Q: What chemical problem does this site pose for a minibinder?

A: The target, a bacterial UDP-glucose/GDP-mannose dehydrogenase C-terminal domain-containing protein, presents hydrophobic helix surfaces bordered by charged side chains and polar loops. A binder has to cover the greasy parts without stranding polar groups away from water. All structures and binding outcomes here are computational estimates, and none has been measured.

Q: The target sequence is: MPFYPGPGLGGHCLPSDPHYLSWKVRLAGYEPRFIAFADEINRQMPAYVVGLLADALNDRSRALRGSRILVLGVAYKPNVGDTRDSPALEILETLARKGAQVEYHDPLVPAVQVGATTLRSIAWSAAALGGRDVVLVVTPHDGYDWKAIVRDARLVVDTRNATGGLTPVPPNVIRL

The starting binder, with two helices, is: MEKEEDIEKLERIFDKAEWFLGLPIRRELKKNGKGSDEEVEKEYQKVMSELEKDHEMLIKILQ

Backbone model:
Amino acid sequence: MPFYPGPGLGGHCLPSDPHYLSWKVRLAGYEPRFIAFADEINRQMPAYVVGLLADALNDRSRALRGSRILVLGVAYKPNVGDTRDSPALEILETLARKGAQVEYHDPLVPAVQVGATTLRSIAWSAAALGGRDVVLVVTPHDGYDWKAIVRDARLVVDTRNATGGLTPVPPNVIRL
Amino acid sequence: MEKEEDIEKLERIFDKAEWFLGLPIRRELKKNGKGSDEEVEKEYQKVMSELEKDHEMLIKILQ
């Protein structure tokens, strides 16, 4: 992807905040090359995460369709309750569209809209973790106990290195 | 009011990059037979340093 003023300005960026900010600062004479690059990469990562998750399930002889998936954290960053521009929302929607049985937990976000469906944060329990085929970590809020999560889950796919303090890498953890 | 909204939007972009950027870095390193946690952290700091320069300049322009 070329930097501004290339095709990225006319793309299907959702929302258009990076385009607006880039345009505004270019009028002041500054070319924001790295912020536009970071935004483009962030837009691509939800689909990439879903693909890696599907591959991980496939390596265990499980289709993504019908798999029970628990997403941990749906805020756009840790320790806030704000889901605007959160990559977790696109991940949830894509997993649901592909036929997975997707649920989420987030202590700061009680409900989210995924397509036409309202999902509610599940109640936290060891049984909730162990009852899913995979636990996908997206937003690592401070309150999560990663040692306990890895103990209780069948498979953990970690997109944030939230489990990085567990060495050696536990056998049921895939760090992306 | 408009300045405050622009600054908030910029902070969201940086916050997302800070939290999500490790994934594409590891993906690119793996293409070259790399991708250890140390290698990812080294590249992450290089990219974040450049993003921080953009962030500082954009804050000055938007204020």

What do L51Y and L58E do together?

A: They are predicted to improve binding greatly, and both are kept. In the binder's second helix, Leu51 touches only target Phe34, whereas Tyr51 also reaches Arg33 and Phe37. Glu58 keeps the leucine's neighbours and adds hydrogen bonds to the backbone of target Arg33, Phe34 and Ile35. These begin a helix, where free NH groups typically welcome a carboxylate. This variant cannot divide the credit between the substitutions.

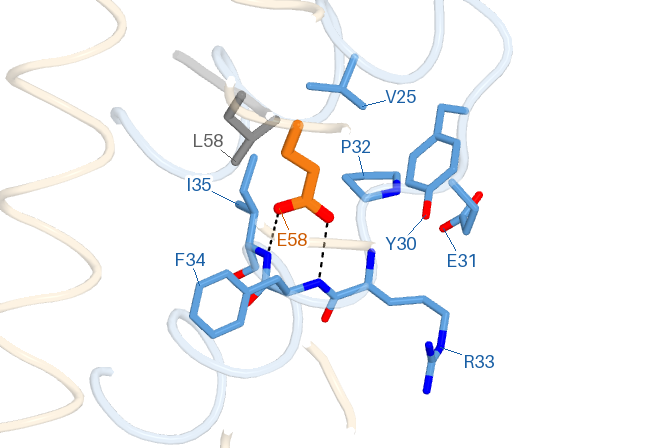
L58E beside target Tyr30 and Arg33 to Ile35, with the old side chain gray, the new one orange and target residues blue. Each close-up shows one of several predicted models, with close polar atoms joined by dashes; the description keeps to bonds found in a majority of the models.

Q: What about L62V?

A: Computed binding goes down sharply. Leu62, near the binder's C-terminus, rests against target Leu21, Lys24 and Val25, but the variant has no dependable placement. Valine may be too short for this patch, and it also suits helices less well.

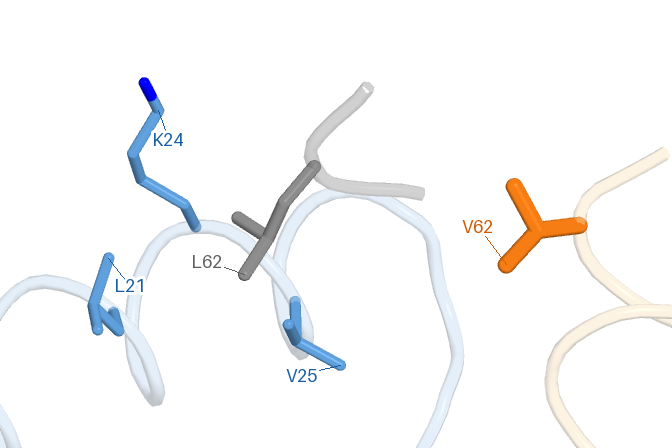
L62V overlaid on the earlier pose, with target Leu21, Lys24 and Val25.

Q: And W19Y, in the first helix?

A: The modelled interface improves, and Tyr19 is carried forward. The tryptophan lies against target Pro78, Pro140 and Arg160, with a backbone hydrogen bond to Arg160. Tyrosine instead meets Pro87, Thr159 and Arg160 and hydrogen-bonds to Thr159. A smaller ring with a polar tip seems to fit these loops better.

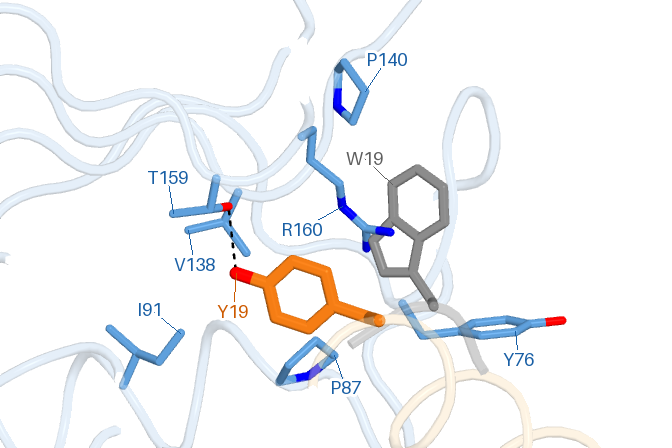
W19Y among target Pro87, Pro140, Thr159 and Arg160.

Q: How does R27T fare?

A: It is much less likely to bind, by the model. Binder Arg27 leans on target Leu52 and Leu176, probably using its long hydrocarbon stem, which threonine lacks. The variant's position is too uncertain to assign new contacts.

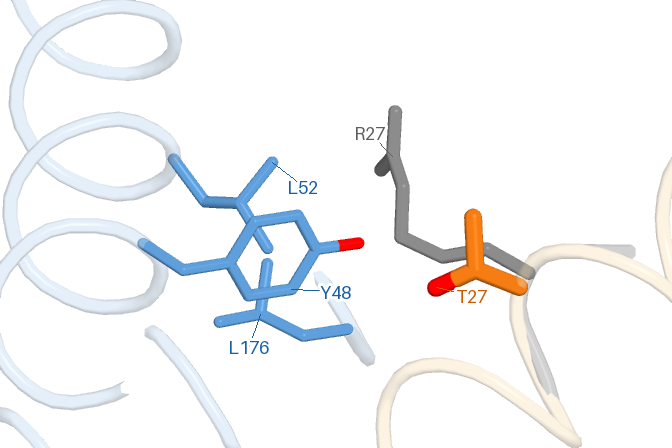
R27T overlaid on the earlier pose, near target Tyr48, Leu52 and Leu176.

Q: What happens with R27Q and Y51I?

A: The pair underperforms badly in silico. Gln27 still touches target Leu52, adds Tyr48 and hydrogen-bonds to the Leu176 backbone. Ile51 keeps target Phe34 and Phe37 but loses Arg33, while binder Phe14 loses Ile35 and Ala38. Either substitution could be responsible.

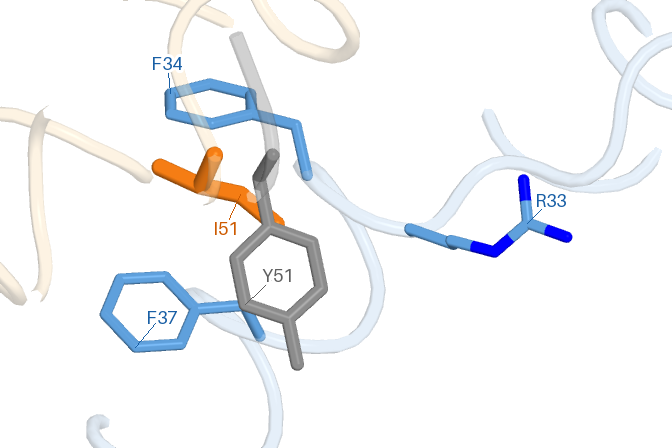
Y51I beside target Arg33, Phe34 and Phe37.

Q: And F14L with R27Q?

A: The modelled interface deteriorates severely, with no reliable arrangement of the chains. Binder Phe14 ordinarily covers target Phe34, Ile35 and Ala38, and leucine may fill that space less well. Arg27 is replaced too, so the cause is unresolved.

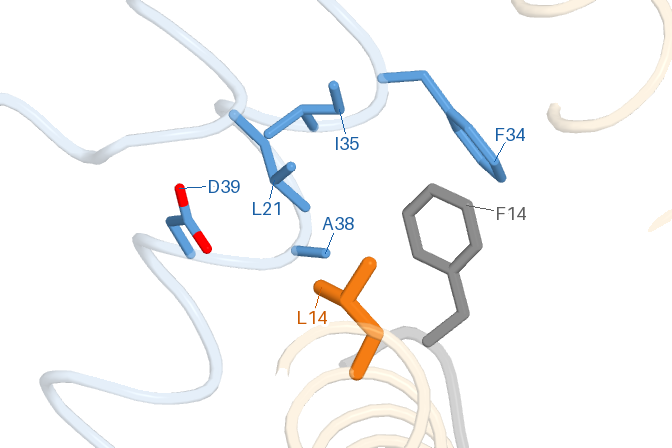
F14L overlaid on the earlier pose, facing target Phe34, Ile35 and Ala38.

Q: What of A17R with F20L?

A: This is predicted to impair binding greatly, and the model cannot settle on a complex. Binder Ala17 sits against target Ala38 and Ile41, where arginine would probably be crowded. Binder Phe20 spans target Asn42, Met45, Pro46, Val49 and Pro87, a lot for leucine to cover. Both may contribute.

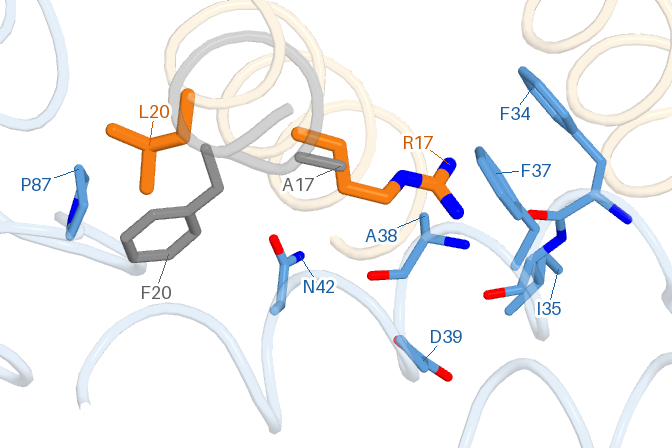
F20L and A17R overlaid on the earlier pose, with target Ala38, Asn42 and Pro87.

Q: How about F20H alone?

A: Computed binding goes down. Histidine retains target Met45 and Pro87 but gives up Asn42, Pro46 and Val49. Its smaller, more polar ring appears to leave this largely hydrophobic pocket underfilled.

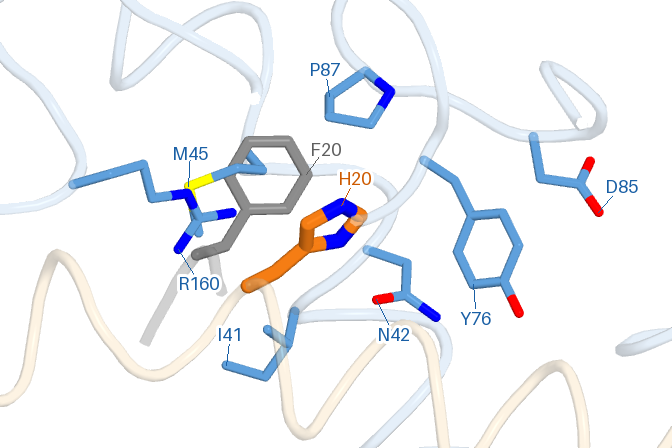
F20H near target Asn42, Met45 and Pro87.

Q: What do L21F and M57Q bring?

A: A large drop in predicted binding. Binder Phe21 meets target Phe37 and Ile41 just as the leucine does, and Gln57 stays against target Tyr30 like the methionine. The contacts don't explain the loss.

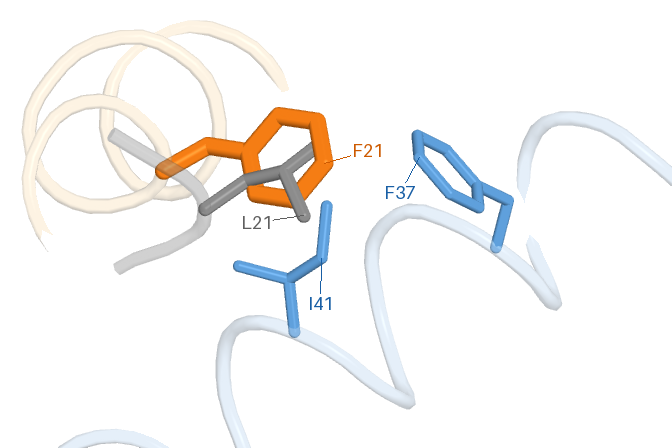
L21F beside target Phe37 and Ile41.

Q: And F20D?

A: The variant falls far below the best design so far in silico. Asp20 forms a salt bridge with target Arg160 but keeps only Met45 of the ring's partners, and binder Phe14 and Ala17 lose contacts too. The charge pair apparently cannot repay the lost hydrophobic cover.

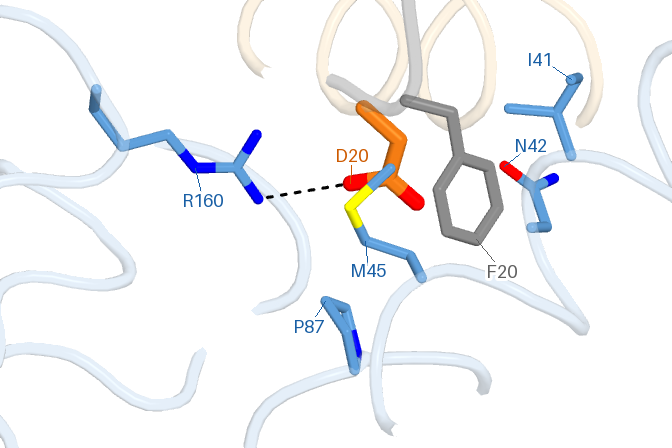
F20D with the old binder overlaid on the new pose, near target Met45 and Arg160.

Q: What does A17S do?

A: The model makes it far less likely to bind. Serine keeps alanine's contacts with target Ala38 and Ile41 and its backbone hydrogen bond to Asn42. Farther off, binder Arg26 and Asp37 lose target Asn161. Burying a hydroxyl may be costly, though the local contacts show no clear cause.

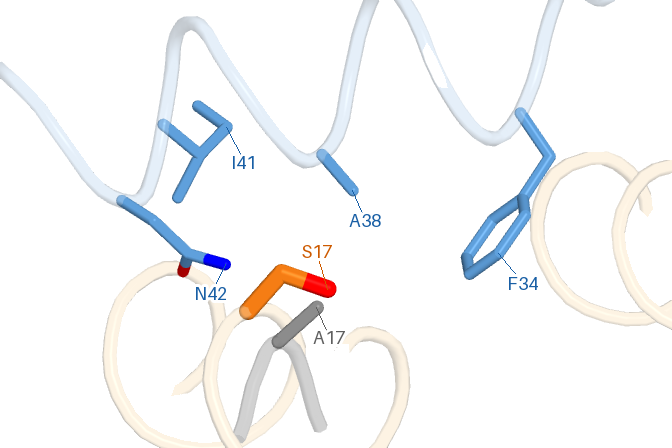
A17S beside target Ala38, Ile41 and Asn42.

Q: And P24L?

A: It is predicted to improve binding, and joins the best design so far. Both residues touch target Met45 and Tyr48, while binder Phe20 gains Ile41 and Arg27 gains Tyr48. Leucine offers more hydrophobic surface and restores a backbone NH within the first helix, either of which could help.

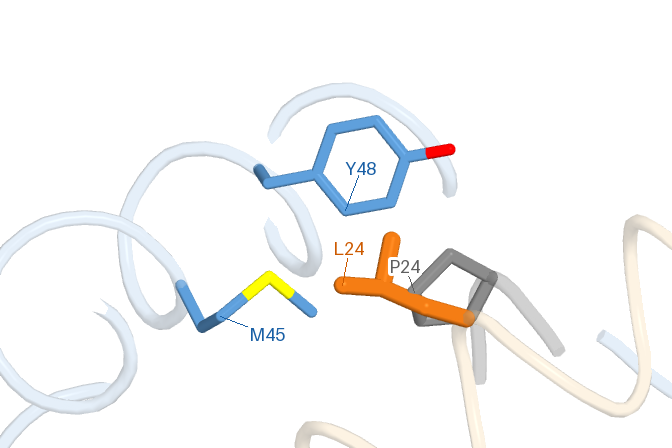
P24L against target Met45 and Tyr48.

Q: How does M57I compare?

A: The modelled interface deteriorates. Binder Met57 lies on target Tyr30, but Ile57 meets Glu31, Arg33 and Phe34 as the binder shifts. Binder Asp6 also loses its salt bridge to target Lys24. The branched side chain may sit poorly where flexible methionine fits.

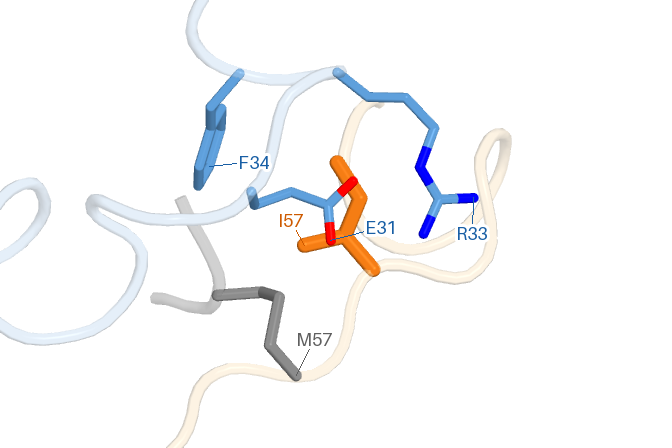
M57I with the old binder overlaid on the new pose, near target Glu31, Arg33 and Phe34.

Q: What about E58W?

A: Computed binding falls. The glutamate's hydrogen bonds to the target backbone at Arg33 to Ile35 disappear, tryptophan finds no consistent partner, and the binder moves. This supports the idea that capping the target helix matters more here than bulk.

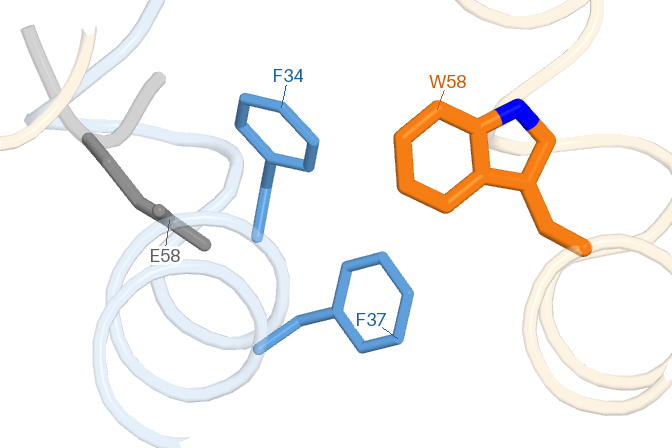
E58W with the old binder overlaid on the new pose, near target Phe34 and Phe37.

Q: What follows from A17V with F20Y?

A: Together they underperform in silico. Val17 keeps alanine's contacts with target Ala38 and Asn42. Tyr20 gains a hydrogen bond to target Glu90 but loses Ile41, as does binder Leu21, and binder Phe14 loses Ile35. The first helix may be seated less closely.

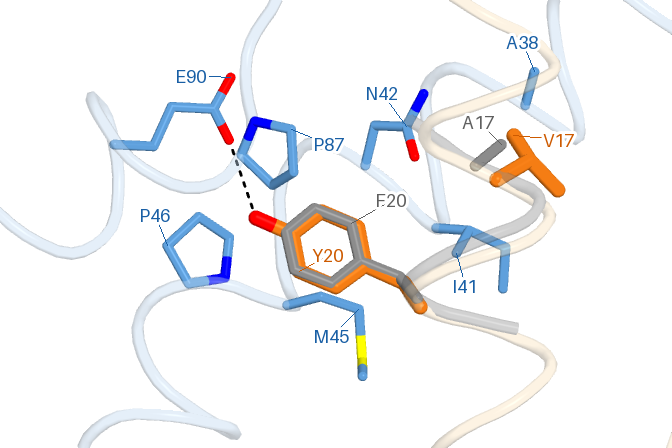
F20Y and A17V with target Ala38, Ile41, Met45 and Glu90.

Q: And F20Y by itself?

A: Predicted binding is about unchanged, so Phe20 stays. Tyrosine keeps all the ring's partners, including target Ile41, and hydrogen-bonds to Glu90, perhaps just offsetting the hydroxyl's lost water. That points to valine at binder position 17 as the liability in the previous pair.

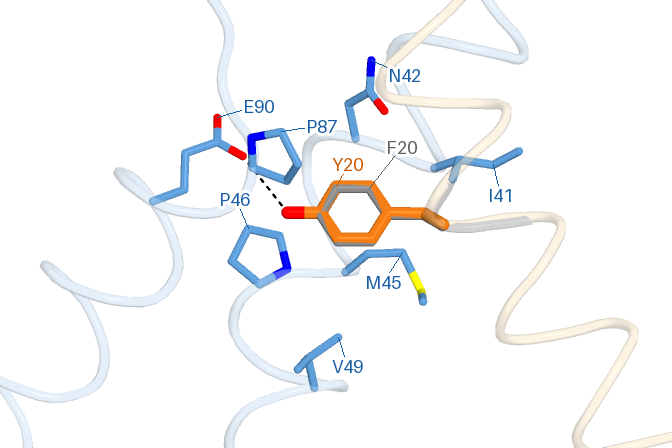
F20Y among target Ile41, Met45, Val49, Pro87 and Glu90.

Q: What about Y51I by itself?

A: It is predicted to impair binding. Isoleucine holds target Phe34 and Phe37 but loses Arg33, and binder Val47 loses Phe37. The tyrosine's broad ring probably covers this patch better. The drop is smaller than with R27Q alongside, hinting that glutamine also costs something, although that variant lacks Leu24.

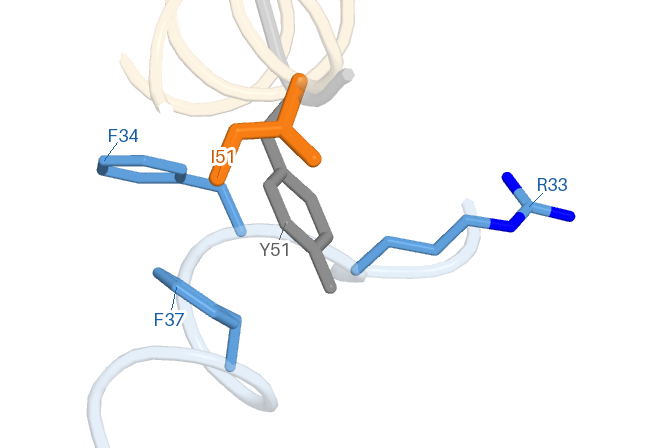
Y51I with target Arg33, Phe34 and Phe37.

Q: Which design is best overall?

A: The one carrying W19Y, P24L, L51Y and L58E. It far outperforms the start in silico, with a confidently predicted interface. Its sequence is: MEKEEDIEKLERIFDKAEYFLGLLIRRELKKNGKGSDEEVEKEYQKVMSEYEKDHEMEIKILQ

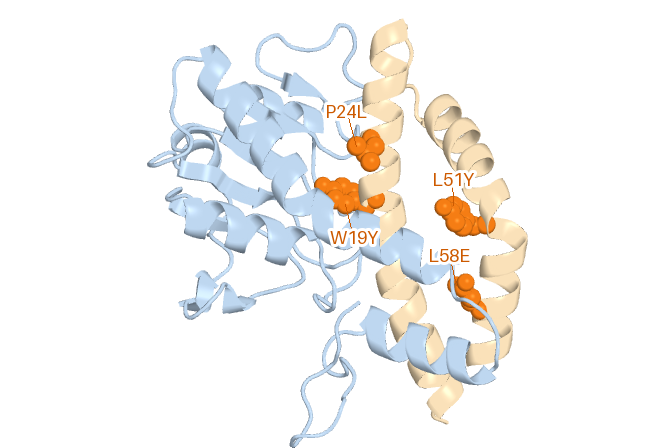
The final complex, with the target pale blue, the binder pale orange and side chains that differ from the start as orange spheres.

Q: What does this target want from a binder?

A: On the binder's first helix, the predictions favor a small nonpolar alanine at 17 against target Ala38, and phenylalanine or tyrosine at 20 in the pocket around Met45 and Pro87. They also favor Tyr19 bonding to target Thr159, Leu24 over Met45 and Tyr48, and a long arginine at 27 reaching Leu52 and Leu176. Binder Phe14 and Leu21 make hydrophobic contacts too, but neither is tested alone.

On the second helix, they favor Tyr51 across target Arg33, Phe34 and Phe37, Met57 on Tyr30, Glu58 capping the helix at Arg33 to Ile35, and Leu62 against Leu21 and Val25. They disfavor larger or polar residues at binder position 17, small polar ones at 20, tryptophan at 58, and the beta-branched replacements tried at 27, 51, 57 and 62. A new hydrogen bond or salt bridge does not seem to make up for lost hydrophobic packing.